# Editing a minibinder against a DOMON-like protein

The target is a DOMON-like domain-containing protein from Acaryochloris, or possibly one domain of it. The site joins strands from both ends of its chain with neighbouring loops and a short helix.

Target sequence: MTAFSLQPFGDPHPDITITGTLEREGNQLAIAYTVSGHLDQVMIPSPSLPTRQFDLWEATCLEFFLGQPHQPHYWEFNLSPAGHWNVFHLEAYRQGLQEVEGITELPFHVHHQQTALTLSLTFDLNQIMVASPTLGVGICAVIQSHEQSLTYWALCHPGSEADFHRRDSFILGL

Starting binder, 63 residues: MTKEEVDKLTFEEVLEEVIKYYEEHGMNVRREPLEARPDDELRNLMKQIVEMRRKEREAEENQ

The two are predicted to dock like this:
Amino acid sequence: MTAFSLQPFGDPHPDITITGTLEREGNQLAIAYTVSGHLDQVMIPSPSLPTRQFDLWEATCLEFFLGQPHQPHYWEFNLSPAGHWNVFHLEAYRQGLQEVEGITELPFHVHHQQTALTLSLTFDLNQIMVASPTLGVGICAVIQSHEQSLTYWALCHPGSEADFHRRDSFILGL
Amino acid sequence: MTKEEVDKLTFEEVLEEVIKYYEEHGMNVRREPLEARPDDELRNLMKQIVEMRRKEREAEENQ
């Protein structure tokens, strides 16, 4: 099990913290996010019947990325607090984005309270890959404010712009 | 350390400080993606860490 904490790219941003845990047991991946603090500054969509959606990152969206060592391709997971989801495969840095057709549901749990939002997912890696001994993981979030502006949160921000797709930001091992 | 002091460290000294920060925060970080970065980008990350540590100290003092 590894902990994580996300940092916003620049100011201004909501007065919140985004933390969590990531673990792997065999081919089962488990991730849990906690968004805490002044949630009254954040637009958090109400729960609804889950659907696959393409543009979840245009609103509050929790994300993670999986890469295999020495391979240019990777996967992107988008998790909406409303229950909506997607899983994409990319052939290389921002290239060849396609929905993973073999995945037809992605159930996760959301618990929204006044000062905390928790979201947890378990996922069978066999659905997307022949799992390697080690995975590189990037963890991110898009947070929409009440003013409708977006802020970008990640483990690290190595460049002069927020960029979740940089493979050198997949700094967690799993 | 200060942001100016980061510029006085060798690349490998900066890398070890970055890894140390993440490990102190319970993160199982991979050395390979950090080591593969250009020198200026790794130093910039360490400067961000210096600022993150400063904010952490201020939060502790204000409690």

All structures here are computed rather than measured, and every verdict on binding is a prediction drawn from a modelled interface. Each trial edits the working design, meaning the best so far, and is compared with it.

## Trial 1

Q: Is the N28->W + E41->W variant going to bind the target worse?

A: Yes, far worse, by prediction. N28 normally hydrogen-bonds to target T2 and G173, and E41 forms a salt bridge with target R166. The variant has no reliable placement. The bulky rings may not fit, but neither can be blamed alone.

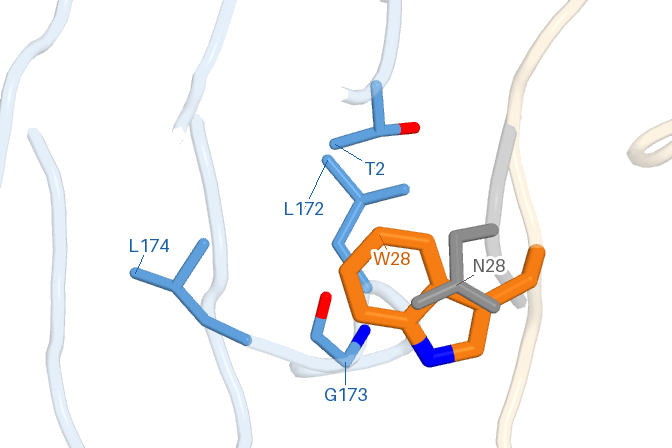
N28->W overlaid on the earlier pose near target T2 and G173, with the old side chain gray, the new orange and target residues blue. These views use one predicted model apiece and draw its polar contacts as dashes; the text follows the consensus of the predictions, so the two can differ.

## Trial 2

Q: What's the likely effect of M27->F + E41->Q?

A: Likely a large loss in binding. Flexible M27 nestles against target F4 and L172, where a rigid ring may fit poorly, while glutamine removes E41's charge. No dependable bound arrangement emerges, leaving the cause unresolved.

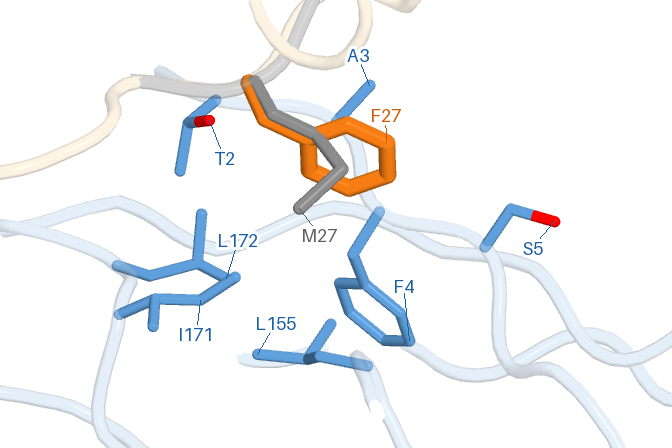
M27->F overlaid on the earlier pose near target F4 and L172.

## Trial 3

Q: How does binding shift, if at all, with E41->D?

A: Predicted binding shifts downward. The salt bridge to target R166 gives way to faint contact with target P158 and R166. Aspartate keeps the charge but is one carbon shorter, suggesting that reach matters.

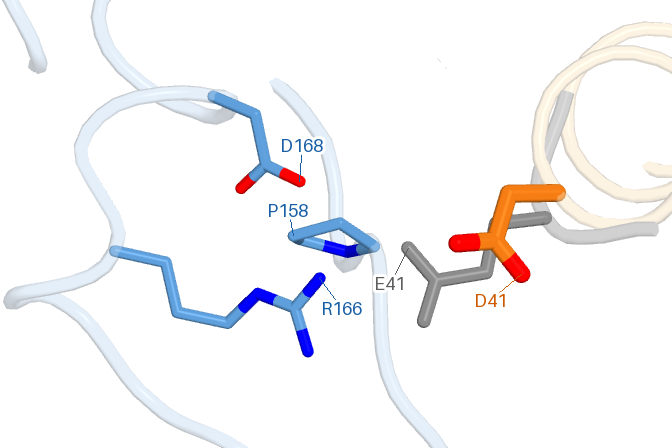
E41->D beside target P158, R166 and D168.

## Trial 4

Q: Does R30->S weaken or strengthen association with the target?

A: It greatly weakens the modelled association. R30 lies against target G136, I171, L172 and G173 and hydrogen-bonds to the backbone of target F170 and I171. The serine variant cannot be placed with confidence, perhaps because so small a side chain leaves this surface uncovered.

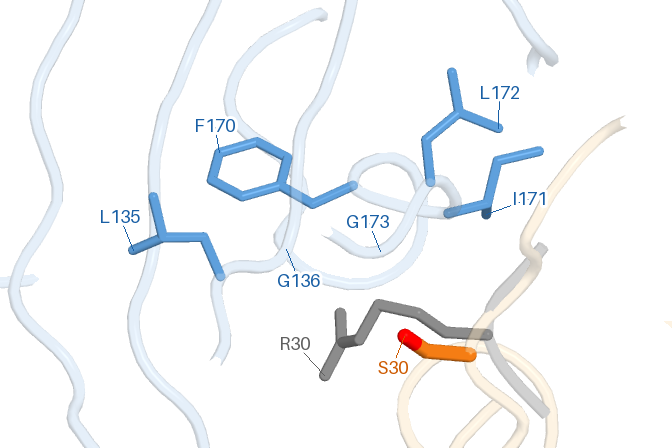
R30->S beside target G136 and F170 through G173.

## Trial 5

Q: What does R30->L + L34->F do to binding?

A: It strengthens predicted binding, and both edits enter the working design. L30 keeps the backbone bond to target I171 and the packing against L172 and G173, but gives up target G136 and F170. F34, like the leucine before it, rests on target I171. A better hydrophobic fit is plausible, though neither edit is isolated.

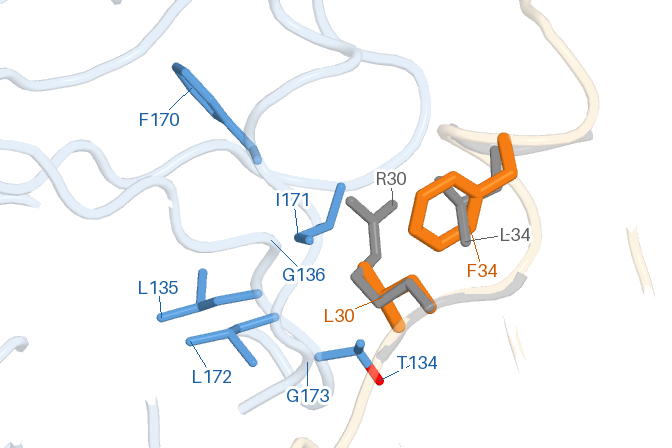
R30->L + L34->F beside target I171, L172 and G173.

## Trial 6

Q: Does N28->A + F34->M weaken or strengthen the binder's grip?

A: It weakens the computed grip. A28 keeps the backbone bonds to target T2 and G173 but lacks asparagine's side-chain bond to G173. M34 only grazes target I171, where the ring sits closely. Either loss could contribute.

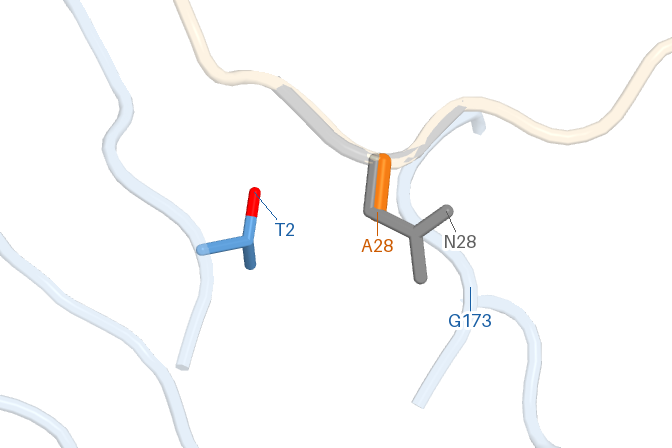
N28->A beside target T2 and G173.

## Trial 7

Q: Is the A36->F + E41->D variant going to bind worse?

A: Yes, it is predicted to bind worse. Binder position 36 makes no lasting contact either way, and D41 here retains the salt bridge to target R166. Binder R37 loses its packing against target P158, which may outweigh a new hydrogen bond from binder E32 to target H70.

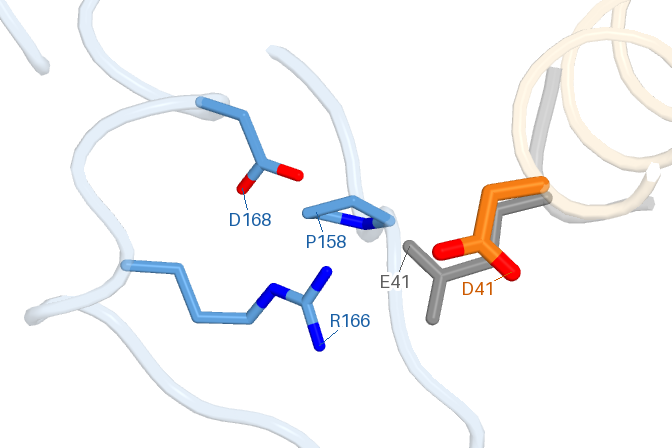
E41->D with target P158, R166 and D168.

## Trial 8

Q: What's the likely effect of F34->M + E41->D?

A: Likely a large loss in binding. M34 still meets target I171, and D41 still pairs with target R166 near the like-charged D168. These contacts do not explain the drop.

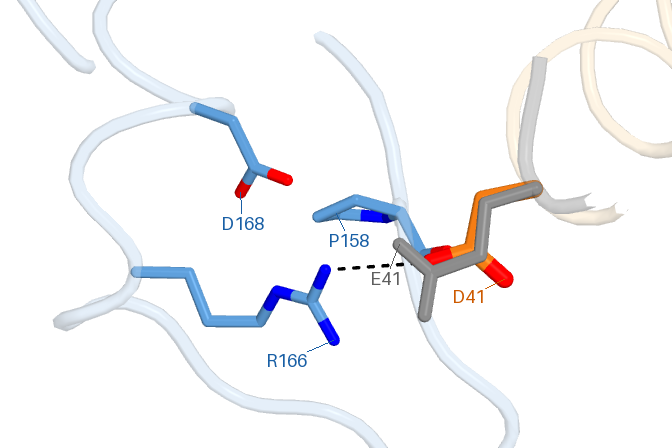
E41->D near target P158, R166 and D168.

## Trial 9

Q: Can you tell me how binding shifts, if at all, with R37->M?

A: Predicted binding shifts upward, and M37 joins the working design. Methionine gives up arginine's salt bridge and hydrogen bond to target D168 but still lies against P158 and D168. Binder E41 gains packing against target P158, binder N44 bonds to that proline's backbone, and binder L45 meets target C156. A slimmer, nonpolar side chain may let the binder's last helix settle onto this target loop.

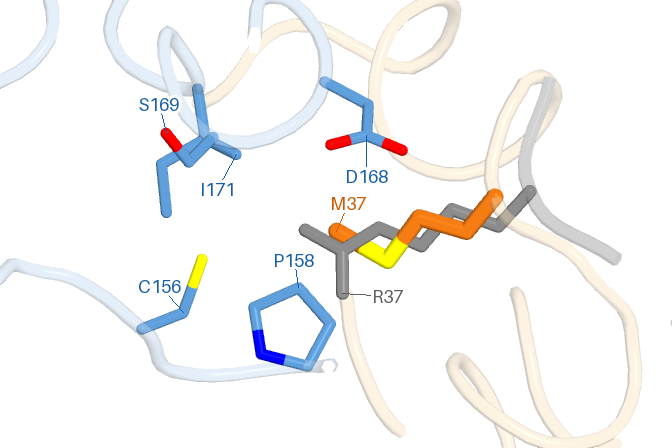
R37->M beside target C156, P158 and D168.

## Trial 10

Q: Does A36->F weaken or strengthen the association?

A: It does neither in the model, so A36 stays. Both side chains merely brush target D168. This points toward E41->D as the liability in trial 7, although the working design has since changed.

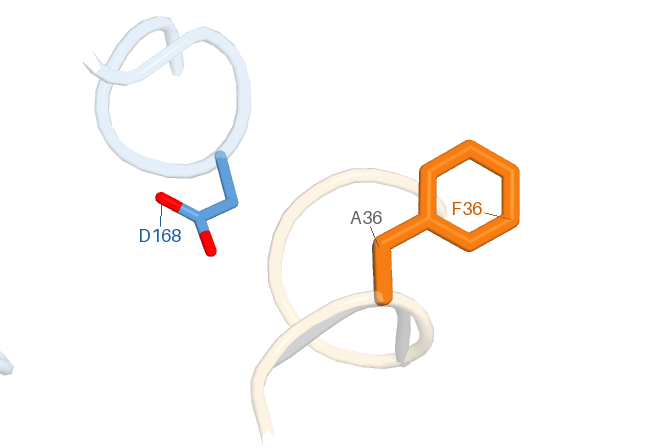
A36->F beside target D168.

## Trial 11

Q: What does L45->Y do to binding?

A: It sharply weakens predicted binding. Tyrosine keeps leucine's contact with target C156, but binder N44 loses its hydrogen bond to target P158. The larger ring may push the helix away from the loop.

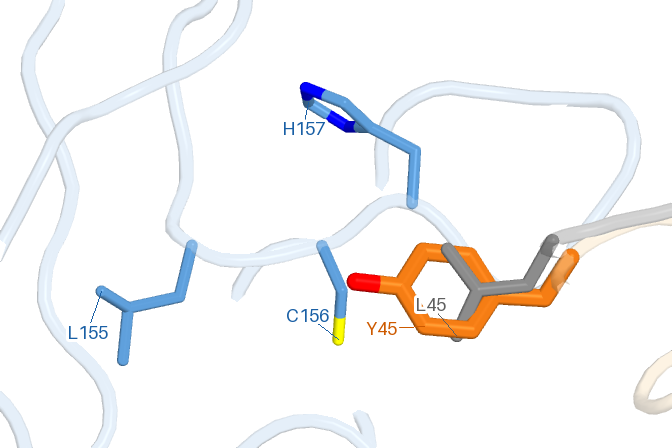
L45->Y beside target L155, C156 and H157.

## Trial 12

Q: Could you say whether F34->N weakens or strengthens the grip?

A: It weakens the expected grip. Close packing against target I171 fades to slight contact with I171 and D168. Binder M27 also loses target F4, though binder P33 gains target F170. A small polar amide probably covers the greasy isoleucine less well than a ring.

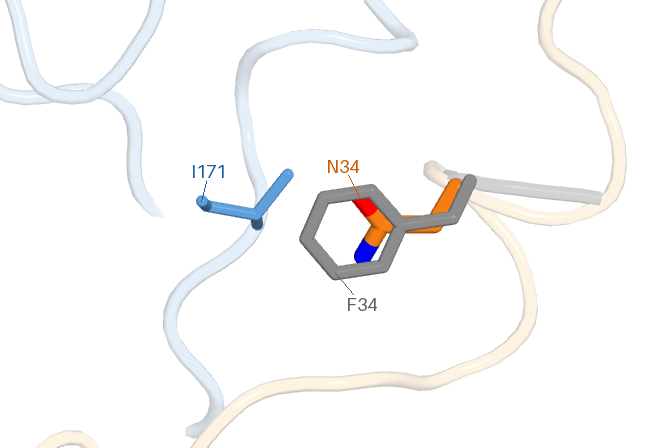
F34->N beside target I171.

## Trial 13

Q: Is the P38->Q variant going to bind worse?

A: No, it is predicted to bind about equally, and P38 stays. Proline only skims target R166 and D168, and glutamine makes no persistent contact, so little seems to be at stake.

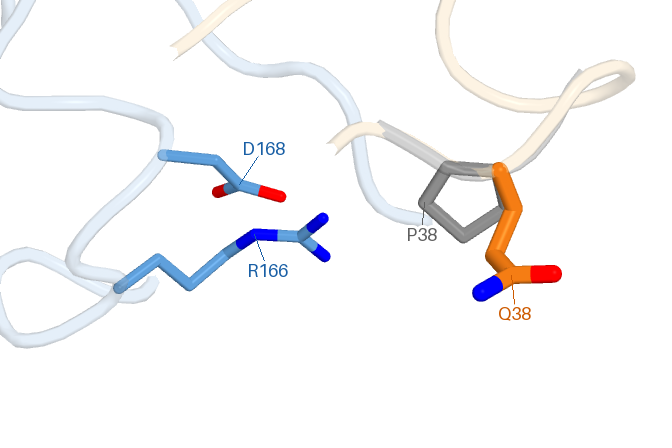
P38->Q near target R166 and D168.

## Trial 14

Q: What's the likely effect of N28->G?

A: Likely no real change, and N28 remains. Glycine loses the side-chain bond to target G173 but preserves the backbone bonds to T2 and G173. The amide appears dispensable, which casts suspicion on F34->M in trial 6.

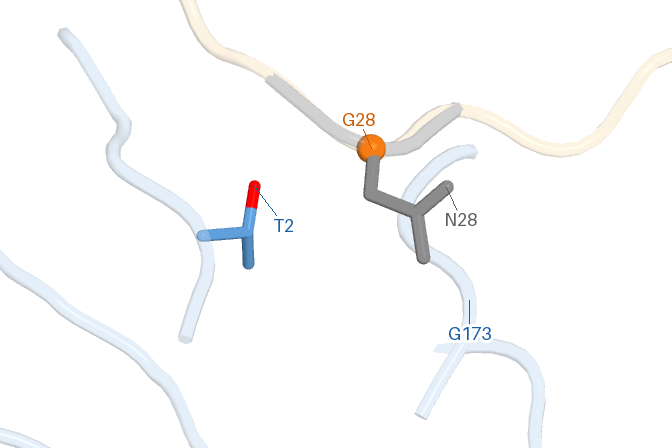
N28->G beside target T2 and G173.

## Trial 15

Q: How does binding shift, if at all, with A36->R?

A: Computed binding doesn't noticeably shift, so alanine is kept. Like alanine, arginine hardly reaches target D168, and no salt bridge forms despite the opposite charges.

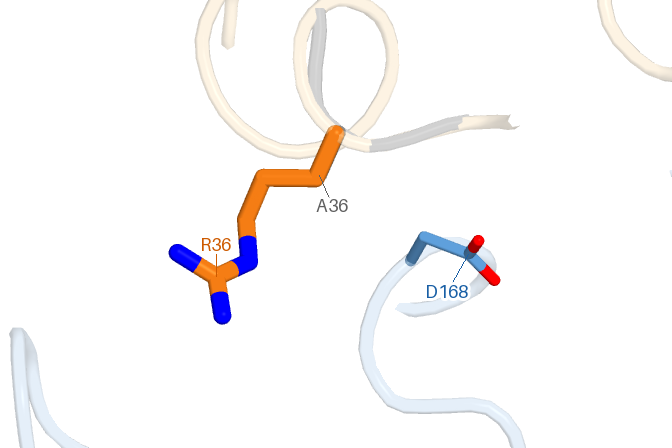
A36->R beside target D168.

## Trial 16

Q: Does L30->K weaken or strengthen the association?

A: Neither, by prediction, and L30 stays. Lysine keeps the backbone bond to target I171 and the packing against L172 and G173, its carbon chain presumably standing in for leucine. Binder Y22 gains a hydrogen bond to target L155, and binder N28 leans on target T2, without evident benefit.

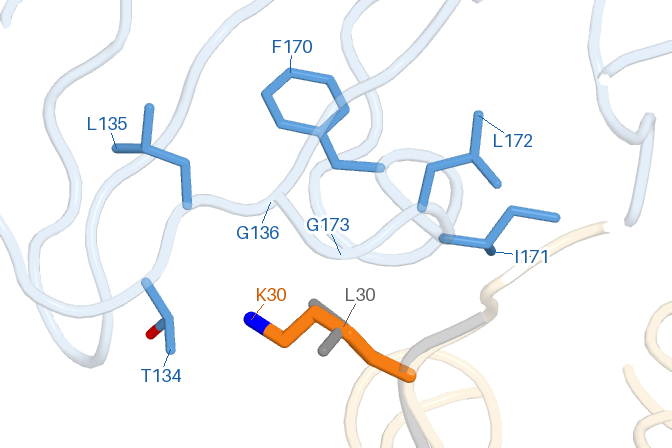
L30->K beside target I171, L172 and G173.

## Trial 17

Q: What does N28->D + P33->T do to binding?

A: It severely weakens predicted binding. In the working design, N28 bonds to target T2 and G173 while P33 sits against target D168 and I171. The variant finds no trustworthy pose. A charge beside the strand or the loss of proline's rigid ring could be responsible.

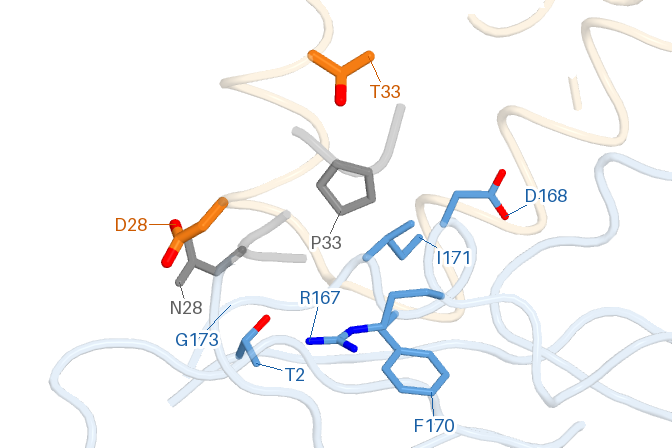
N28->D + P33->T overlaid on the earlier pose near target T2, D168, I171 and G173.

## Trial 18

Q: Does A36->V + E41->K weaken or strengthen the grip?

A: Neither; the modelled grip is essentially unchanged, and the edits are not kept. V36, like alanine, only brushes target D168. K41 keeps the packing against target P158 and G159, losing both the R166 salt bridge and the like charge near D168, effects that may cancel. Binder E32 gains target H70, while binder L30 loses target L172.

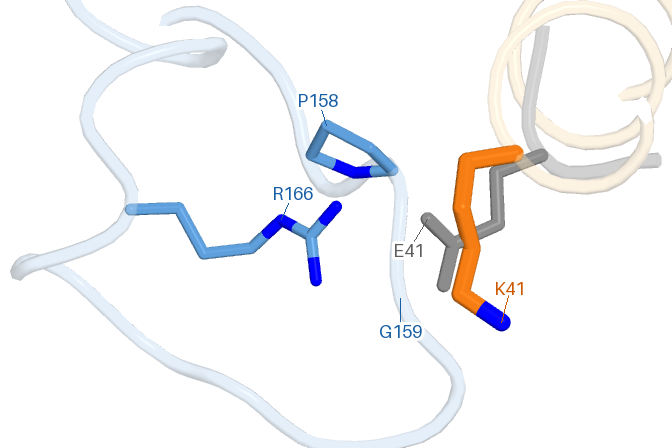
E41->K beside target P158, G159 and R166.

## What the target wants

The best design carries R30->L + L34->F + R37->M. It is predicted to bind far better than the start, with a confidently modelled interface.

Final sequence: MTKEEVDKLTFEEVLEEVIKYYEEHGMNVLREPFEAMPDDELRNLMKQIVEMRRKEREAEENQ

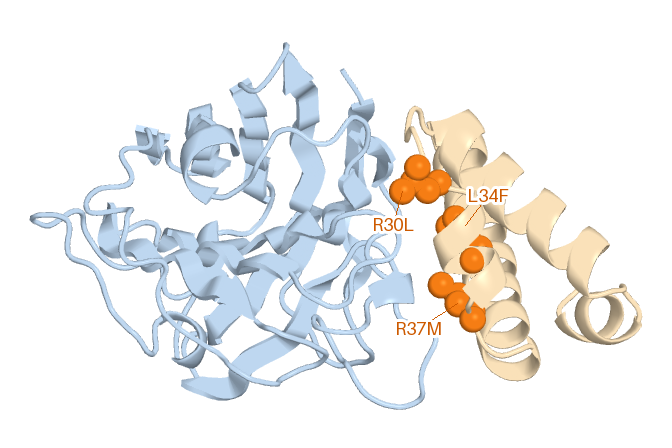
The final complex, target pale blue and binder pale orange, with the side chains changed by R30->L + L34->F + R37->M as orange spheres.

The predictions favor a binder loop whose backbone, at positions 26, 28 and 30, pairs with target T2, A3, G173 and I171. Hydrophobic packing surrounds these bonds: binder M27 covers target F4 and L172, while binder Y22, V29, P33 and F34 gather around target I171. Binder position 30 suits a substantial carbon chain, such as leucine or lysine, and position 34 suits phenylalanine.

Along target C156 through G159, the predictions favor binder M37, L45 and a long side chain at 41, where reach seems to matter more than charge, with binder N44 and Q48 bonding to the target backbone. Binder positions 36 and 38 tolerate the changes tried. The predictions argue against serine at 30, asparagine at 34, aspartate at 41 and tyrosine at 45, and, less certainly because they come with other edits, against phenylalanine at 27, bulk or negative charge at 28, threonine at 33 and methionine at 34.